Interviewer: The target is an F5/8 type C domain-containing protein from Allomyces macrogynus: MNRTQPLASPRVVFASSQDDRFPPANMLDGNPRTFWSSTGLYPQDLIIELDPPATPAKFVVHTAKVKALSVAACPAGALDTATGGGELDPFDTLVAIDLPENNAATAIPLKLSRAVSHVRVTLSEGYSDYCAVFSAVLE

The starting nanobody, numbered sequentially along its chain, is: QVQLQESGGGLVQAGGSLRLSCVASGRTRSIIYFVWFRQAPGKERKFVAAIFVTRTGYAESVKGRFTISRDNAKNTVHLQMNSLKPEDTAVYYCHSFSSRSAKYYWGKGTQVTVSS

The two are predicted to dock like this:
């Protein structure tokens, strides 16, 4: 691993809807022509795992038809200790923003005080019933 | 390193209910999400429901009728299926991904048949 590149090899480990034609992995492939598409109504959740855990400085997301989203993160180790109970949400909300209907990429600064193992993106409202995510990059 | 085993399928009349279970065994600590898929005869496998910790997601065709839940103490995921319709007839598969091993795990499936 390059020592100047501390970010993990991210993987999408959860999507609240999936379609084989537009799978969640398309958000991380670096191809602007591929996308994940929702197959149900809002809200939609996506969870990206960082292994090893990291402290990304920003989240850059390119969406279509998303009006509002939030970003939350799970500190390293919190999932291992919390999931035994099943009722606690180990994710801390970092930011919630509204997006204009321009289908452009948005850079969202993150303020993390410790390494996180997972980042959850909640797409809470949209300009239409369904949405797409072309890229979702943690830097 | 993870084994998934479904149960609870069977024959049921339209409008009835079934509860599917998927028991995970092996190194299950690294398994943090579960998905139910279904495959009707001659059709491709389709997403039904997913659970990650406390977050859930559903295919539109089952939302309001099906409920996914997890019993962490028993490493078991359930799919409560209410108001069943003939179009719900399929083999239901439990699925998970272990980020630690970078491997997908599938159960063998359990048949659900809904008669009209």
């Amino acid at each position: 691993m390059n020592r100047t590149q501390p970010l993990a090899s991210p993987r999408v480990v959860f999507a609240s809807s999936q379609d084989d034609r537009f799978p969640p992995a398309n958000m991380l492939d670096g191809n602007p022509r591929t996308f994940w598409s929702s197959t149900g109504l809002y809200p939609q959740d996506l969870i990206i795992e960082l292994d090893p855990p990291a402290t990304p400085a920003k989240f850059v997301v390119h969406t279509a038809k998303v009006k509002a989203l939030s970003v939350a993160a799970c500190p390293a180790g919190a999932l291992d200790t919390a999931t035994g109970g099943g009722e606690l949400d180990p994710f801390d909300t970092l930011v919630a923003i509204d997006l204009p209907e321009n289908n452009a990429a948005t850079a969202i600064p993150l303020k993390l005080s410790r390494a996180v193992s997972h980042v959850r993106v909640t797409l809470s409202e949209g300009y239409s019933d369904y949405c797409a995510v072309f890229s979702a990059v943690l830097e | 390193q993870v084994q998934l085993q479904e149960s609870g399928g069977g024959l049921v009349q339209a409008g009835g209910s079934l509860r599917l279970s998927c028991v995970a065994s092996g190194r299950t600590r690294s398994i943090i999400y579960f998905v139910w898929f279904r495959q009707a005869p001659g059709k491709e496998r389709k997403f039904v429901a997913a659970i990650f910790v406390t977050r859930t997601g559903y295919a539109e065709s089952v939302k309001g009728r099906f409920t996914i839940s997890r019993d962490n103490a028993k490493n078991t995921v359930h799919l409560q299926m209410n108001s069943l319709k003939p179009e719900d007839t399929a083999v239901y598969y439990c699925h998970s991904f272990s980020s630690r091993s970078a491997k997908y795990y599938w159960g063998k499936g359990t048949q659900v048949t809904v008669s009209s």

Designer: Every structure and binding outcome here is computed, and none is measured.

Interviewer: What happens with R29S/F52L/S99A?

Designer: In CDR1, R29 hydrogen-bonds to the target's D80 backbone. F52 in CDR2 rests against the target's F14, I47 and F91, and S99 in CDR3 hydrogen-bonds to its R11 and E49. The trio is predicted to impair binding. No reliable pose emerges, and no single change can be blamed.

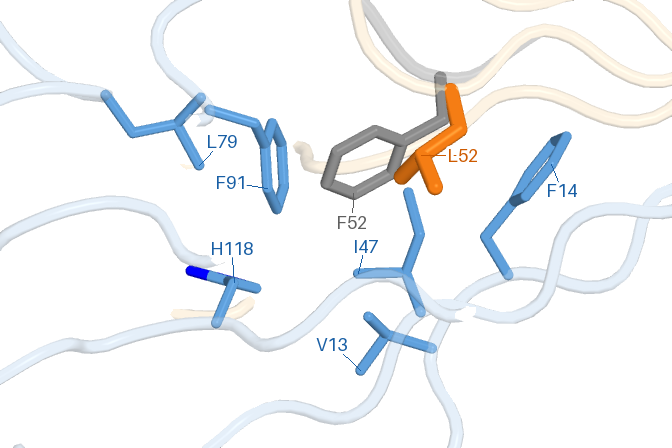
F52L overlaid on the parent's pose near target F14, I47 and F91, with the old side chain gray, the new orange and target residues blue. These views use one predicted model apiece and draw its polar contacts as dashes; a bond that most other predictions lack is treated as absent in the text.

Interviewer: And Y33V/F52Y/R55M?

Designer: Y33 in CDR1 lies against the target's V13, F52 against F14, I47 and F91. R55 in CDR2 forms a salt bridge with the target's D45 and touches F14 and R120. This is a poorer predicted binder, with an uncertain placement. Methionine cannot form that salt bridge, which may contribute.

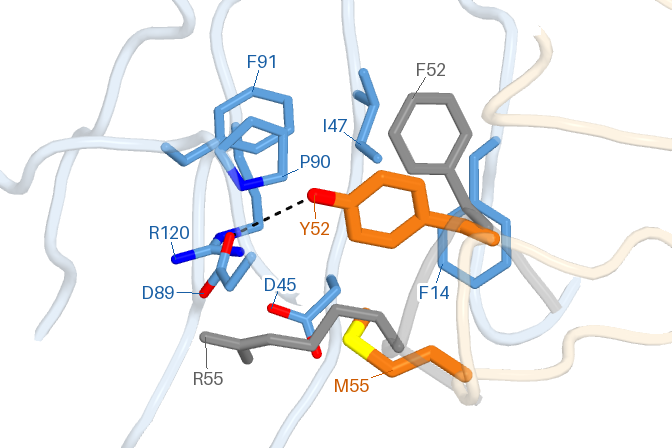
F52Y/R55M with target F14, D45, I47, F91 and R120.

Interviewer: What about S30G/V53F/F97Y?

Designer: S30 in CDR1 has no consistent partner, V53 in CDR2 grazes the target's L79 and P90, and F97 in CDR3 leans on its R11 and V13. The combination is predicted to improve binding and becomes the parent. F53 nestles against the target's L79, G84, G85 and P90, while Y97 adds hydrogen bonds to R11 and E49. Better filling and the added hydroxyl could both help.

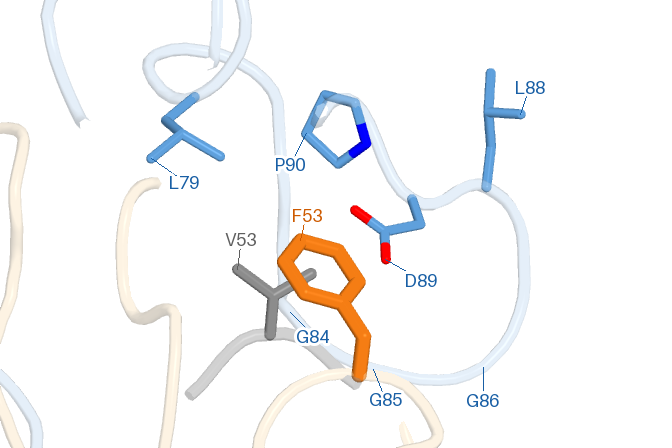
V53F with target L79, G84, G85 and P90.

Interviewer: How does A102S fare?

Designer: A102 in CDR3 only brushes the target's R11. Serine is disfavored by the calculation and leaves no dependable pose. So faint a contact does not explain why.

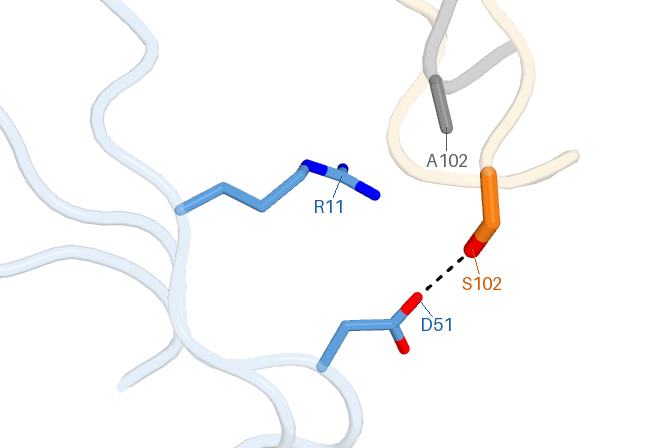
A102S with target R11 and D51.

Interviewer: And T54M, in CDR2?

Designer: T54 just reaches the target's G86. Methionine underperforms in silico. Its placement is unresolved, and the contacts offer no explanation.

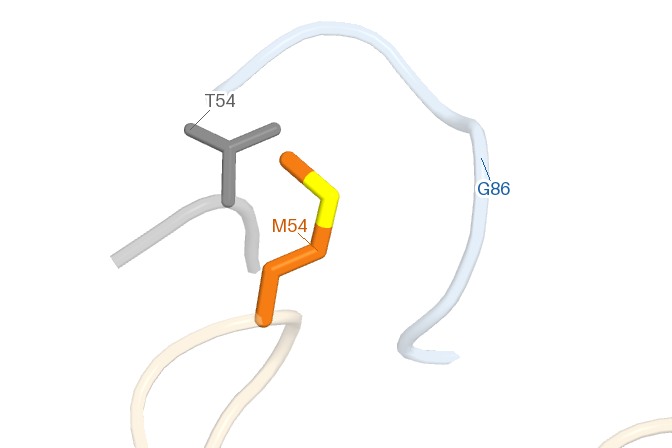
T54M with target G86.

Interviewer: What does Y33V/R55L do?

Designer: In this parent, Y33 covers the target's V13 and F14 and hydrogen-bonds to the V13 backbone, while R55 pairs with D45. The pair is predicted to diminish binding sharply, with no trustworthy pose. Both trials replacing these residues remove a ring, a hydroxyl and a charge together, so I suspect at least one matters.

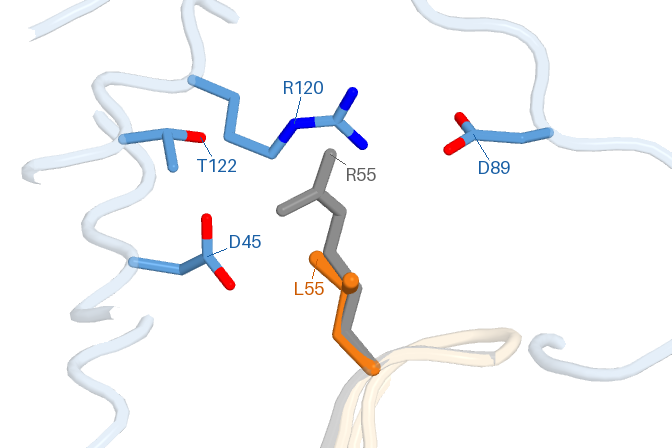
R55L overlaid on the parent's pose, with target D45 and R120.

Interviewer: What about S99A alone?

Designer: S99 now only skims the target's E49, L79 and H118. Alanine is a far better predicted binder and is carried forward. It sits against L79, and the binder's G30 and I31 gain backbone hydrogen bonds to the target's D80 and T83. A methyl probably suits that leucine better than a hydroxyl lacking a firm partner. The first trial included this change, but with different companions and another parent.

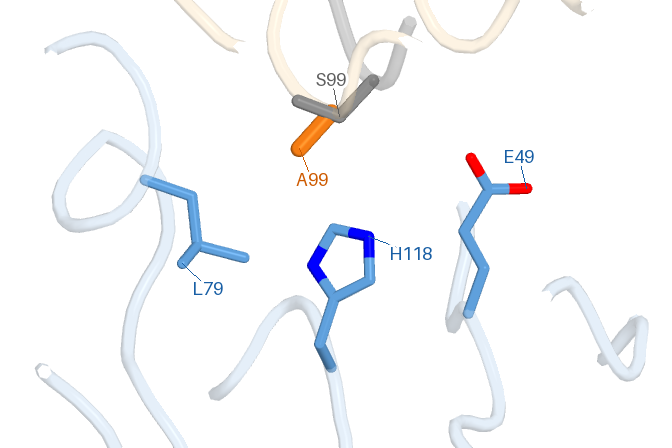
S99A with target E49, L79 and H118.

Interviewer: How about T54G/G57Y?

Designer: These CDR2 residues make only glancing contact, T54 with the target's G86 and G57 with its S16. The calculation favors the pair, giving a new parent. G54 remains peripheral, but Y57 lies across the target's F14, S16 and D45 and hydrogen-bonds to D45. Tyrosine plausibly suits this mixed aromatic and polar surface, though the trial cannot apportion credit.

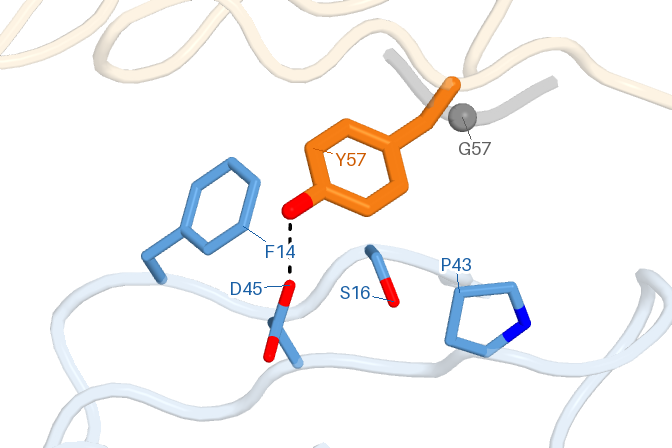
G57Y with target F14, S16, P43 and D45.

Interviewer: And K103R?

Designer: K103 in CDR3 has no lasting contact with the target. Predicted binding is essentially unchanged, so lysine stays. Arginine keeps the charge and scarcely reaches the target's R11.

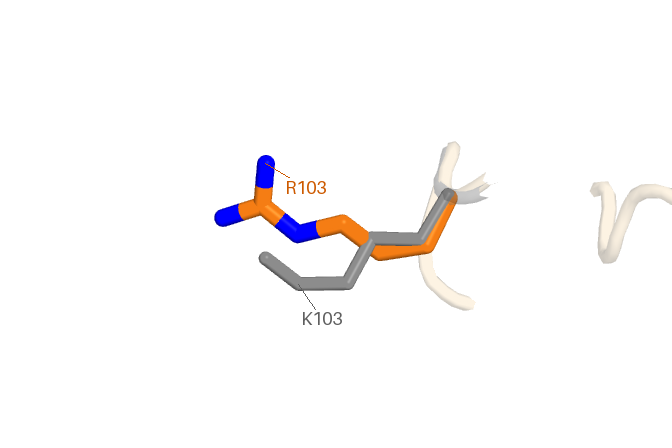
K103R, with no target residue close enough to draw.

Interviewer: What comes of G30S/R100T?

Designer: G30 shares a backbone hydrogen bond with the target's A82, and R100 in CDR3 rests on its D80. This variant underperforms badly in silico. S30 bonds to the target's L79 backbone instead, and T100 still touches D80 but has no positive charge. Either the altered backbone pairing or the lost attraction could be responsible.

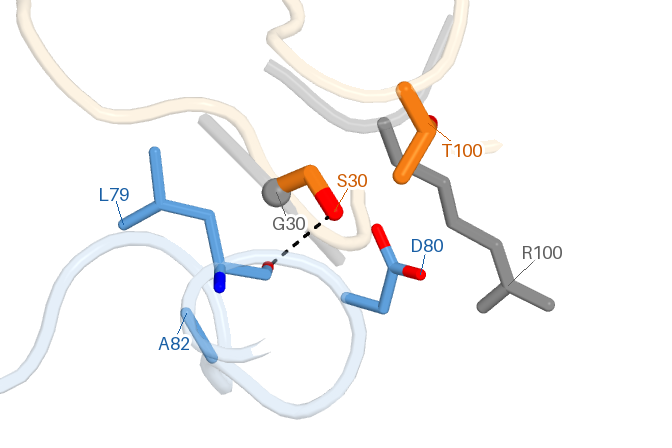
G30S/R100T with target L79, D80 and A82.

Interviewer: And R29K/G54F?

Designer: R29 now hovers at the edge of the target's D80, T81 and A82, and G54 near its G85 and G86. The calculation rates the variant about level with the parent, which stays. K29 is just as peripheral, and F54 settles on G86. Since a ring fits here, size alone seems unlikely to explain the methionine result.

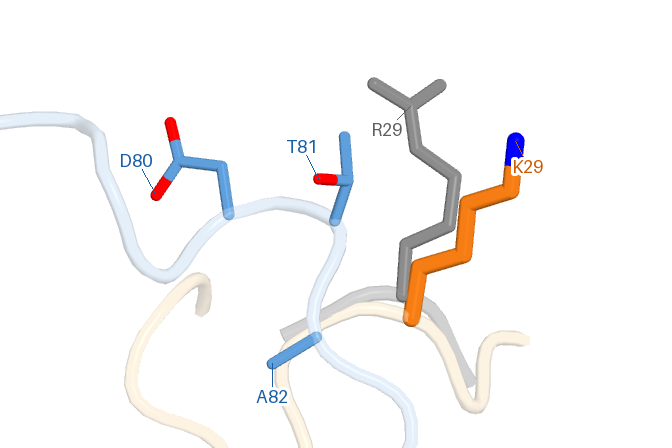
R29K with target D80, T81 and A82.

Interviewer: What about G30V/R55E/A99T?

Designer: G30 pairs with the target's A82 backbone, R55 with its D45, and A99 touches L79. Together the changes are predicted to impair binding severely, and no credible pose is found. Glutamate would face the negative D45, while branched side chains might crowd the other sites. These possibilities cannot be separated.

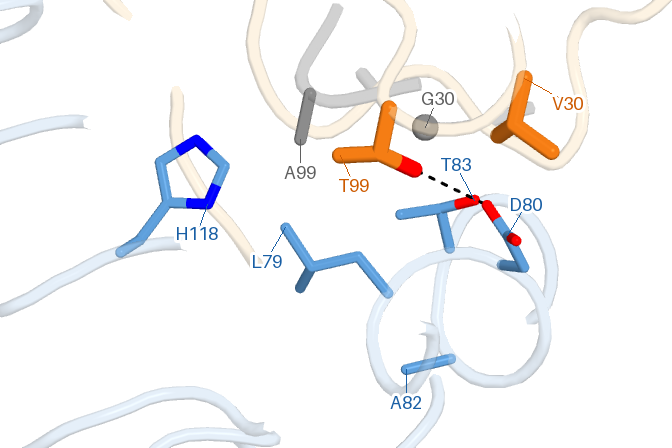
A99T/G30V with target L79, D80, A82 and H118.

Interviewer: How does F52A fare?

Designer: F52 currently presses against the target's I47, F91 and R120. Alanine is predicted to boost binding and joins the parent. A52 itself merely grazes the target's G85, but the binder's F53 now reaches F91. Removing one ring may let its neighbor settle better. Leucine and tyrosine here came only with other changes, so they say little about this.

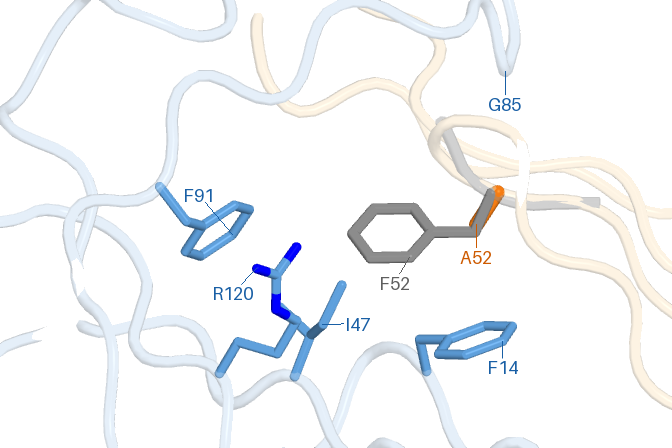
F52A with target F14, I47, G85, F91 and R120.

Interviewer: And Y33F/Y57S?

Designer: Both tyrosines touch the target's F14. Y33 also hydrogen-bonds to the V13 backbone, and Y57 to D45. The result is a much poorer predicted binder. F33 keeps the packing without the hydrogen bond. S57 bonds to the target's S16 backbone but gives up F14 and D45. Either loss could matter.

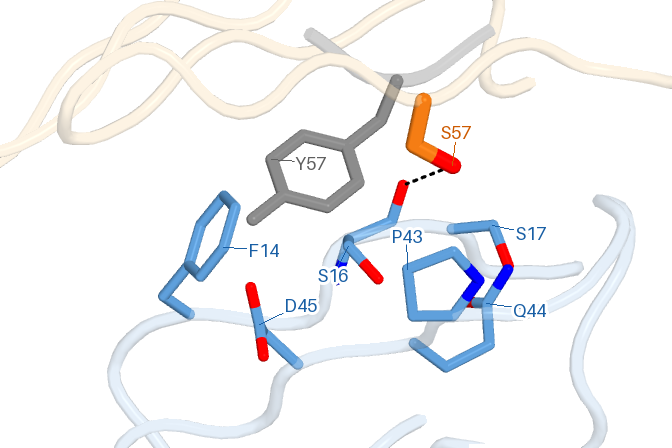
Y57S with target F14, S16 and D45.

Interviewer: What happens with G30Q/Y57T?

Designer: G30 pairs its backbone with the target's D80 and A82, and Y57 spans F14, S16 and D45. The calculation strongly disfavors this variant. Q30 touches the target's L79 and hydrogen-bonds to D80, but the backbone pairing is gone, and T57 retains only S16. The new contacts apparently cannot replace the old ones.

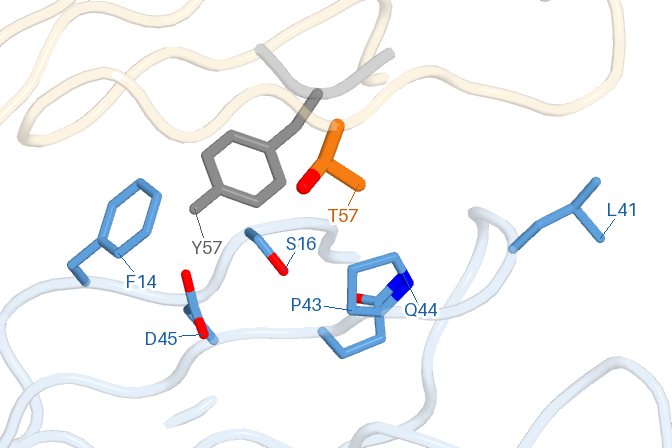
Y57T with target F14, S16 and D45.

Interviewer: And A99S?

Designer: A99 sits against the target's L79. Returning to serine is predicted to diminish binding, so alanine stays. S99 still touches L79, but the binder's Y97 trades a hydrogen bond to the target's H118 for one to R11, and A102 loses its bond to R11. This again suggests a preference for a small nonpolar residue.

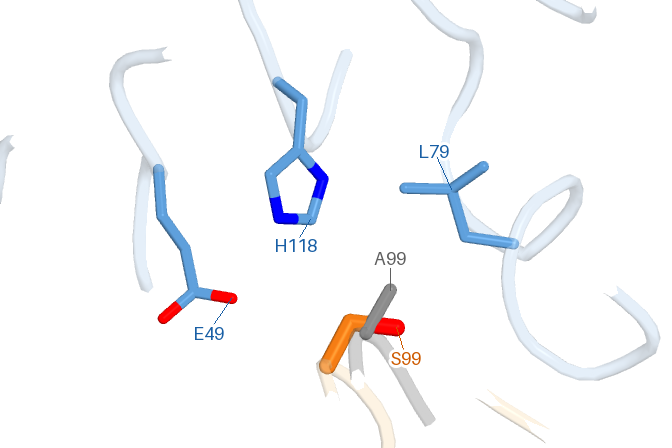
A99S with target E49, L79 and H118.

Interviewer: Which design comes out best overall?

Designer: The one carrying S30G/F52A/V53F/T54G/G57Y/F97Y/S99A. It is a far better predicted binder than the start, and its interface is modelled with confidence: QVQLQESGGGLVQAGGSLRLSCVASGRTRGIIYFVWFRQAPGKERKFVAAIAFGRTYYAESVKGRFTISRDNAKNTVHLQMNSLKPEDTAVYYCHSYSARSAKYYWGKGTQVTVSS

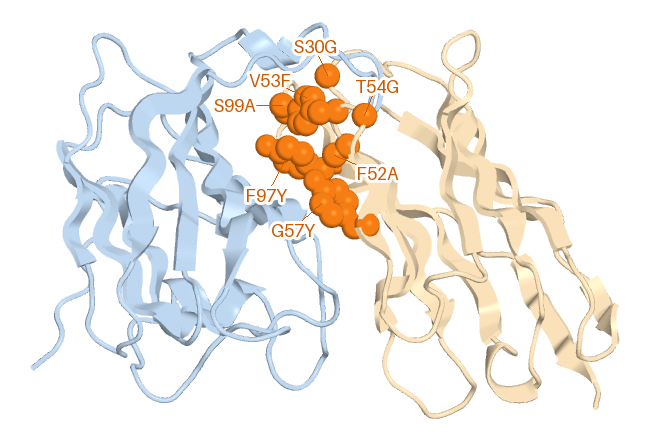
The final complex, with target pale blue, binder pale orange and side chains differing from the start as orange spheres.

Interviewer: What does this target want from a binder?

Designer: The predictions favor tyrosines that both pack and hydrogen-bond along its strands. The binder's Y33 covers the target's V13 and F14, Y57 links F14 to D45, and Y97 lies on V13 while bonding to E49 and H118. The binder's R55 supplies a positive charge for D45, despite the target's nearby R120.

Along the target's stretch from L79 to F91, they favor close backbone pairing and nonpolar packing. That means glycine at binder position 30, phenylalanine at 53 against L79, P90 and F91, and alanines at 52 and 99, with R100 kept beside the target's D80. The alanines have the clearest support, since each is tested alone. The other preferences rest on contacts and combined changes.

The calculations disfavor serine at 99 or 102, methionine at 54, and phenylalanine at 52 in the refined design. They also disfavor combinations that replace G30, Y33 or R55, or shrink Y57. Conservative swaps at the peripheral positions 29 and 103 appear to make little difference.